# Nanobody substitutions against 6-carboxy-5,6,7,8-tetrahydropterin synthase

Target, 6-carboxy-5,6,7,8-tetrahydropterin synthase from Bdellovibrio: MIITLKSPFSAAHFYAQPQWDEHKNRETFGRCYTQYGHGHNYMLEAGFHCQNDSWKQQQQHYQSVLNNLTAVLDHEHLNFVIPEFKTNIPTTENICLYFLEKLKSQVKSEEISYLRLYEMDNIWTEIRL

Starting nanobody, numbered sequentially along the chain: DVQLVESGGGLVQPGGSLRLSCAASGRTLSTYAMGWFRQAPGKEREFIGAIEWGGQITYYALSEYGRFTISRDNSKNTLYLQMNSLRPEDTAVYYCAAGSGLLTRLRWRADYWGQGTLVTVSS

Predicted complex (target, then binder):
Amino acid sequence: MIITLKSPFSAAHFYAQPQWDEHKNRETFGRCYTQYGHGHNYMLEAGFHCQNDSWKQQQQHYQSVLNNLTAVLDHEHLNFVIPEFKTNIPTTENICLYFLEKLKSQVKSEEISYLRLYEMDNIWTEIRL
Amino acid sequence: DVQLVESGGGLVQPGGSLRLSCAASGRTLSTYAMGWFRQAPGKEREFIGAIEWGGQITYYALSEYGRFTISRDNSKNTLYLQMNSLRPEDTAVYYCAAGSGLLTRLRWRADYWGQGTLVTVSS
């Protein structure tokens, strides 16, 4: 069966391509291109393959893993604090890929059904395994 | 150059479903994110979402809480938009678009556009 778990966090970011000038960045990203950044209340959602007779213990473990992952980004400015986002744009898709990489270091890929990152209730990126 | 041709639009009753198709052709299609926009009469064009070449990563800006699903079939070079539980407010011209790079970039800038296909949701 698949168990769906969620972990919220709030973080700030901006979008910029370092090889572009200010006009190209501002034209492309609009208000997402700002030197000071802006914030979102993100929700990380993950689906895990669980055994029917042990899903409660598995749920507690997976929830702890997700909470530990989101805690690293919570109340942080992603462009300044997360090494991967010093050279990569912290778009919702790149943040979701960041979480997937970190999740795979703690959970086998076969146990992960999908990962979804919401930047708003109806705006999200999803990665299916 | 990339060329995009939409099809599958038409008249549908409220609560119905439609699957739109976008046939793509061109060089280096694998470098393009592809996605869907819509434009209702008298309104600004709205970004619905995008999908990367491999089909594993999607981004939705207007999924209507799962009513809209984007997929692609690379064996046919075709992008799809599945729309379920259609409402009169979904009436619009639907456009296929492509752009290089990030999925979220397609939201603000597309390099290639189709001609659009009309969807009318009415009883």

All structures and binding outcomes described here come from computational prediction, and none has been measured.

## W108→V

With W108→V, in the binder's CDR3, predicted binding improves. The tryptophan rests against target T28, F29 and C32, whereas valine only grazes the first two. Elsewhere, binder A61 meets target I123, and binder Y65 leaves target D121 and N122. The contacts do not clearly explain the gain, though the bulky indole may hinder the seating of the binder. This variant becomes the working design.

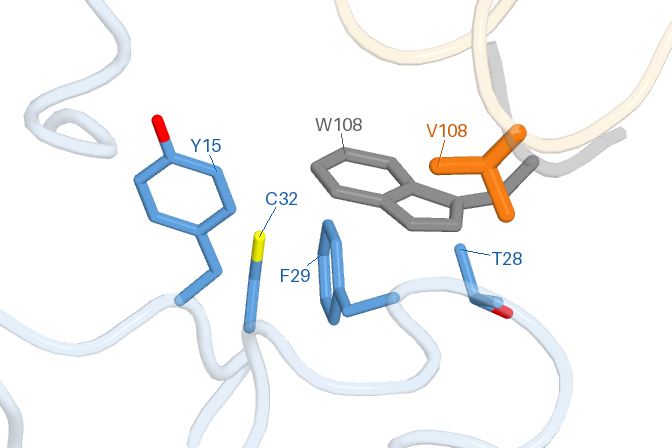
W108→V, with the old side chain in gray, the new one in orange, and target Y15, T28, F29 and C32 in blue. Dashes in these pictures mark polar contacts in a single prediction; only those that persist from model to model count as bonds in the text.

## R109→W

Little or no effect on affinity is expected from R109→W. This CDR3 arginine only brushes target E27, and tryptophan finds no stable partner, so there seems to be little to lose or gain in the exchange. The working design keeps R109.

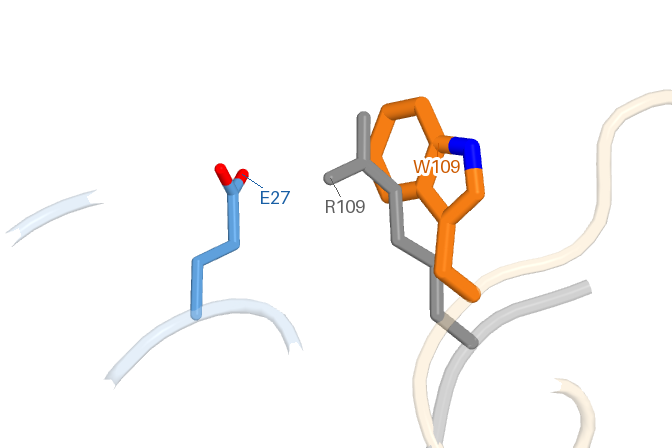
R109→W beside target E27.

## L103→R

In the case of L103→R, modelled binding suffers greatly. The CDR3 leucine lies against target E93 and hydrogen-bonds to it through the backbone, while the arginine variant cannot be placed reliably on the target. A nearby glutamate might seem to invite a positive charge, but the fit of leucine apparently matters more. L103 stays.

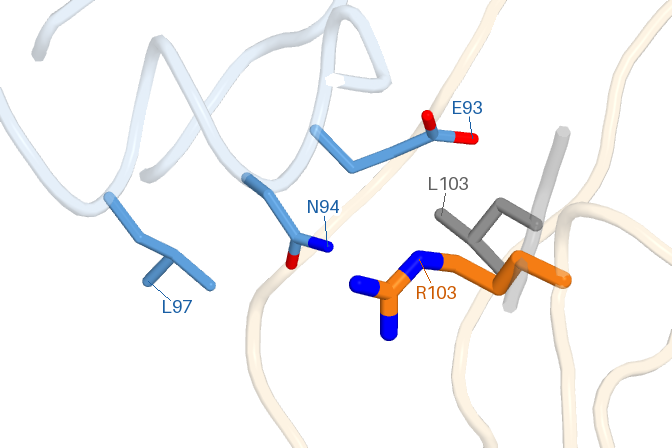
L103→R with target E93, N94 and L97.

## T58→N

For T58→N, in CDR2, the predicted verdict is strongly unfavorable. Threonine's hydrogen bonds to target T125 and E126 involve the backbone, as expected where two strands pair. The asparagine variant yields no trustworthy model of the complex. Since β-branched residues favor an extended chain more than asparagine does, threonine may help hold the shape that pairing requires. It is retained.

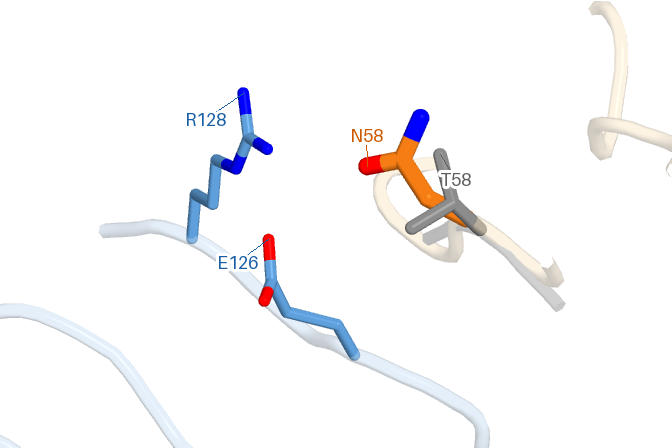
T58→N near target E126 and R128.

## I57→H

With I57→H, computed binding weakens sharply. In CDR2, isoleucine covers a hydrophobic patch formed by L97, on a target helix, and I127, on a target strand. With histidine, the binding geometry is uncertain. A flat, polar ring is probably a poor match for these aliphatic side chains, and the working design keeps I57.

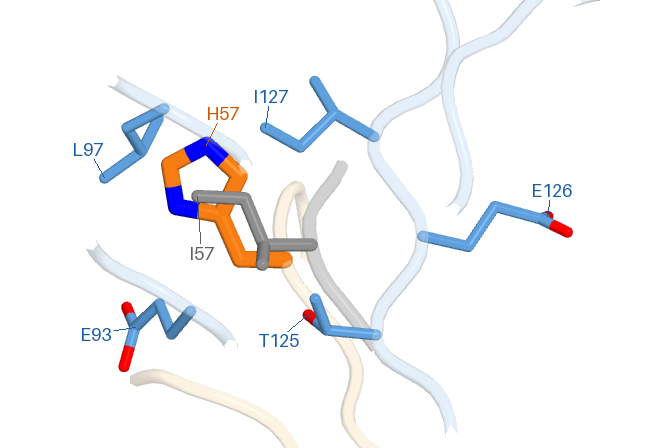
I57→H among target E93, L97, T125, E126 and I127.

## Y59→I

The expected effect of Y59→I on affinity is highly detrimental. This CDR2 tyrosine lies across target I123, W124 and T125 and hydrogen-bonds to target E119. The variant has no dependable bound structure. Isoleucine lacks both the ring and the hydroxyl, which suggests that hydrophobicity alone is insufficient here. Y59 remains.

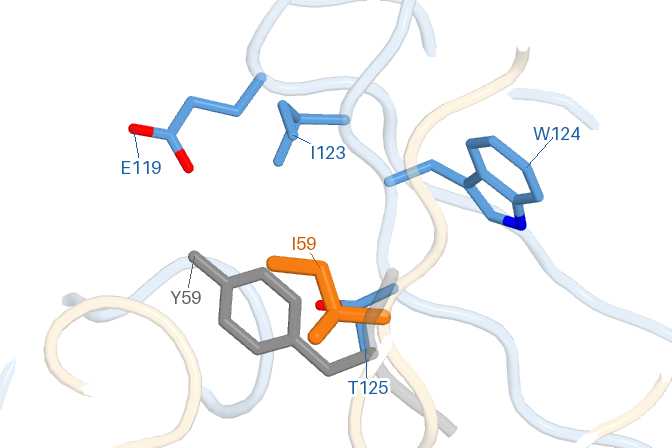
Y59→I with target E119, I123, W124 and T125.

## L102→I

As for L102→I, predicted binding is essentially unaffected. Leucine at this CDR3 position contacts target E93, while isoleucine contacts target F29 instead. One packing interaction appears to stand in for the other, and the substitution is not carried forward.

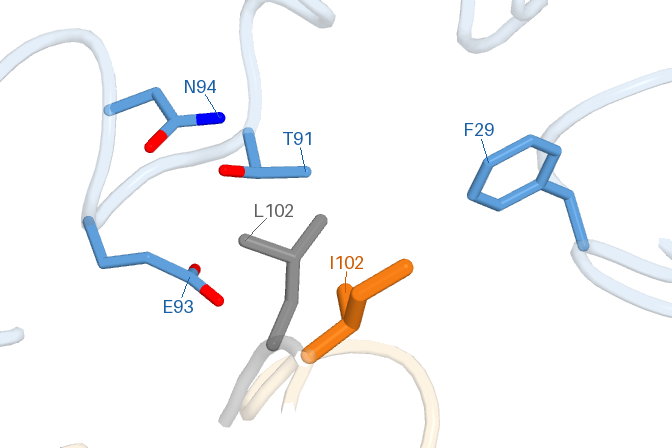
L102→I among target F29, T91, E93 and N94.

## Y59→R

For Y59→R, the computed verdict on binding is very unfavorable. Arginine could in principle replace the tyrosine's hydrogen bond to target E119 with a salt bridge, yet no convincing complex emerges. Its flexible, charged side chain probably cannot reproduce the ring's fit over target I123, W124 and T125. The tyrosine is kept.

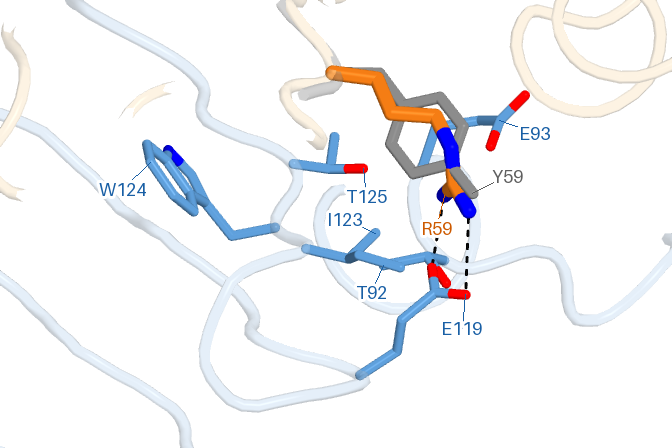
Y59→R with target T92, E93, E119, I123, W124 and T125.

## L103→I

With L103→I, modelled binding weakens. Leucine's packing and backbone hydrogen bond with target E93 give way to a glancing contact. Binder Y59 gains packing against target T92 and E119 but leaves W124, and binder T104 reaches target Y15. Binder A61 and L102 lose target I123 and E93, respectively. Because the two side chains are isomers, shape is the likely cause: branching next to the backbone may displace the loop. The working design is unchanged.

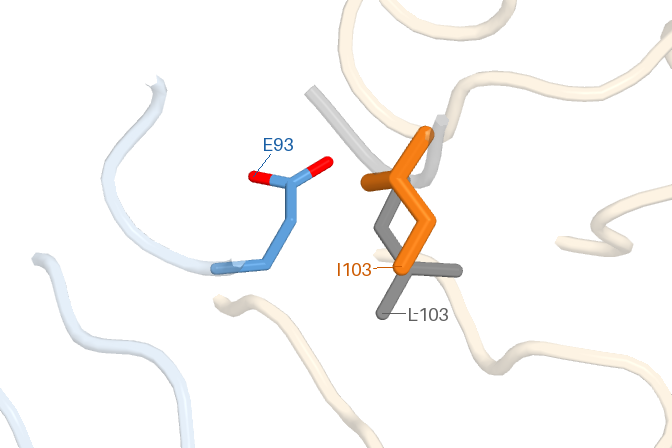
L103→I beside target E93.

## I57→K

The predicted effect of I57→K on affinity is severely detrimental. Isoleucine sits against target L97 and I127, whereas the lysine variant has no reliable placement. As with histidine, the plausible cost is bringing a polar group, here a charged one, onto a nonpolar patch. I57 is retained.

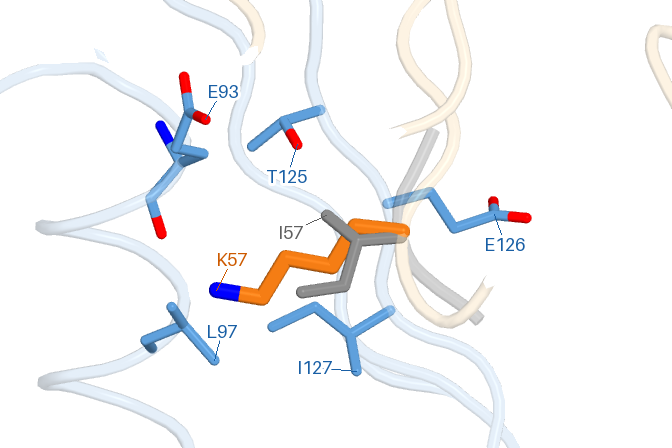
I57→K laid onto the earlier design's pose, with target E93, L97, T125, E126 and I127.

## Q56→G

In the case of Q56→G, computed binding suffers. The CDR2 glutamine forms a main-chain hydrogen bond with target R128, while glycine merely skims target E126. Binder I57, T58 and Y59 add contacts with target E93, E126 and E119, respectively, but Y59 loses target W124 and T125, and binder A61 loses target I123. Glycine's flexibility may loosen the end of the paired strand, showing how a side chain can matter to a backbone contact. Q56 stays.

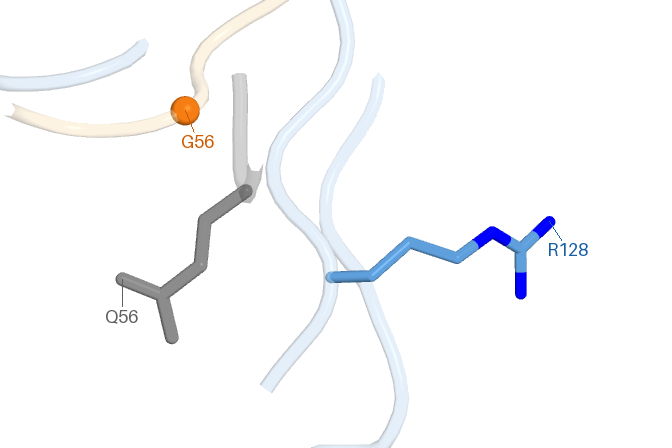
Q56→G beside target R128.

## Y59→D

For Y59→D, the modelled verdict is strongly unfavorable. Tyrosine spans target I123 to T125 and bonds to target E119, but the aspartate variant is too uncertain for contacts to be assigned. Aspartate offers little packing surface and may also repel the glutamate. The working design keeps Y59.

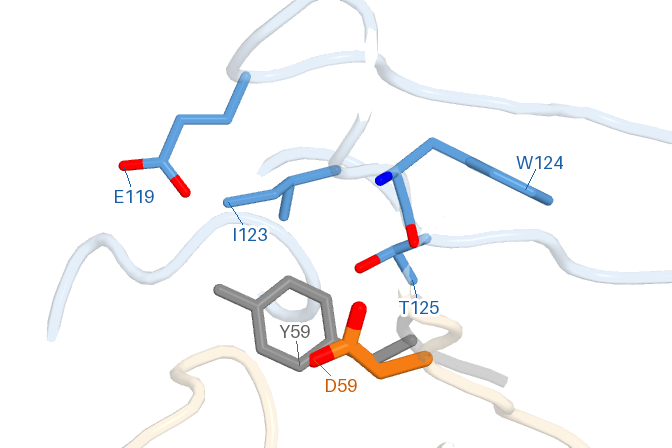
Y59→D with target E119, I123, W124 and T125.

## V108→Y

With V108→Y, predicted binding improves. Where valine makes only light contact with target T28 and F29, tyrosine settles against target Y15 and C32, and binder T104 also gains contact with Y15. Size alone cannot explain why tyrosine surpasses valine while valine surpasses tryptophan. A single ring may fill this site without the awkward bulk of an indole. Y108 enters the working design.

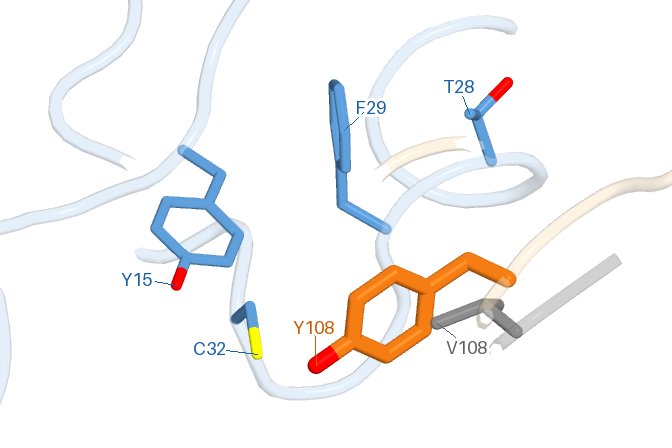
V108→Y among target Y15, T28, F29 and C32.

## L103→Y

The expected effect of L103→Y on affinity is very damaging. Leucine holds target E93 through packing and a backbone hydrogen bond, and with tyrosine no credible bound arrangement is found. Together with the arginine and isoleucine variants, this suggests a site sensitive to both size and shape. L103 remains.

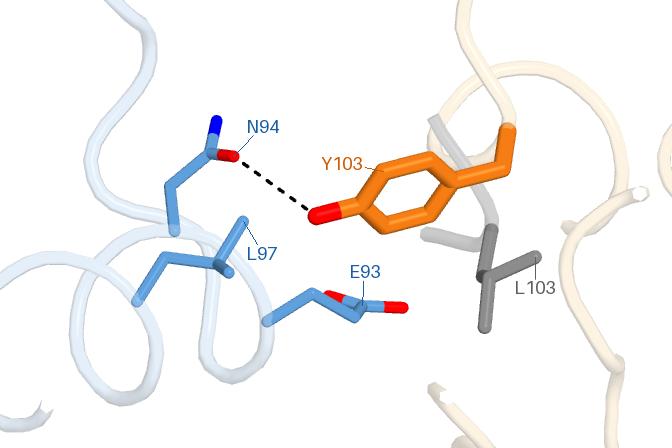
L103→Y with target E93, N94 and L97.

## R105→S

As for R105→S, in CDR3, computed binding improves. Arginine leans on target W20, whereas serine lightly touches target T28 and F29. Binder Y108 gains packing against T28, and binder L102 loses its contact with target E93. Serine's own contacts hardly account for the gain, but a smaller residue may let the rest of the loop settle better. S105 is carried forward.

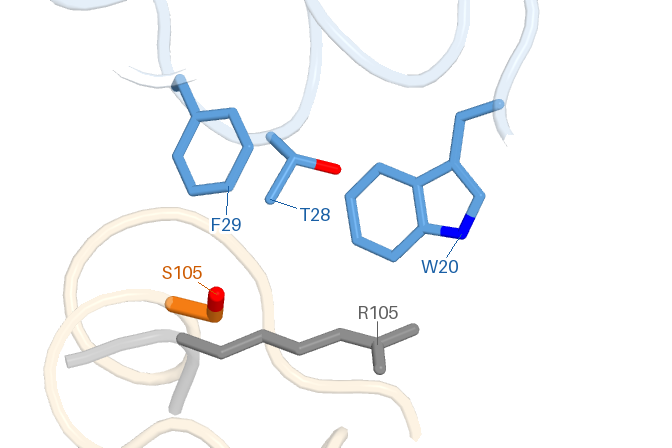
R105→S near target W20, T28 and F29.

## R107→K

For R107→K, the predicted verdict on binding is unfavorable. The CDR3 arginine forms a salt bridge with target E119, while lysine makes no lasting contact, and binder A61 also loses target I123. Since the charge is conserved, the reach and hydrogen-bonding geometry of the guanidinium group probably matter. R107 is kept.

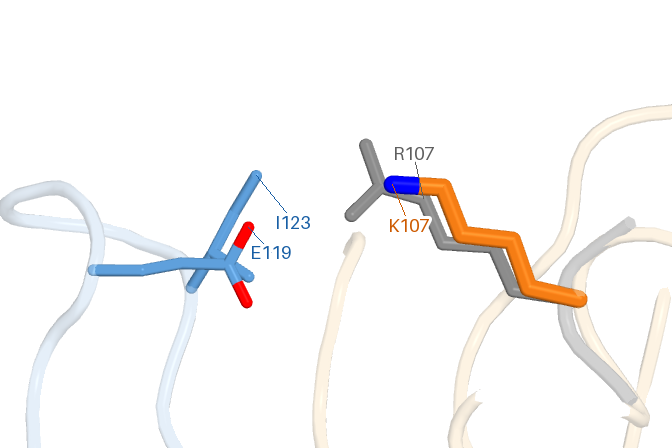
R107→K near target E119 and I123.

## W108→Y + R105→S

The best design overall carries W108→Y + R105→S, with position 108 reached by way of valine. It is predicted to bind far better than the start, and its interface is modelled with moderate confidence.

Its sequence is: DVQLVESGGGLVQPGGSLRLSCAASGRTLSTYAMGWFRQAPGKEREFIGAIEWGGQITYYALSEYGRFTISRDNSKNTLYLQMNSLRPEDTAVYYCAAGSGLLTSLRYRADYWGQGTLVTVSS

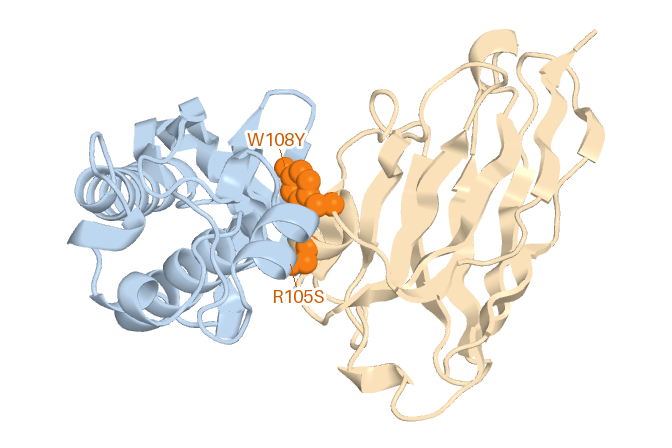
The whole final complex, with the target in pale blue, the binder in pale orange, and the substituted side chains S105 and Y108 as orange spheres.

The predictions favor a binder that pairs with the target strand from W124 to R128 through Q56, T58 and Y60, supported by framework A61 and S63, which contact target I123 and W124. Positions 56 and 58 appear to need residues that sustain an extended backbone, and glycine and asparagine, respectively, are disfavored there. Position 57 prefers an aliphatic side chain against target L97 and I127 over histidine or lysine. Position 59 prefers tyrosine, which combines packing with a hydrogen bond to target E119, while isoleucine, arginine and aspartate all carry large predicted penalties.

In CDR3, the models anchor L103 and T104 at target E93 and favor leucine at 103 over isoleucine, and especially over arginine or tyrosine. They also favor arginine over lysine at 107 to reach target E119, a small serine over arginine at 105, and tyrosine over valine or tryptophan at 108, where the ring ultimately rests on target T28 and F29. Positions 102 and 109 each tolerate the one substitution tried. In the final model, however, binder R109 forms a salt bridge with target E27 and contacts T28, so its earlier tolerance may not carry over.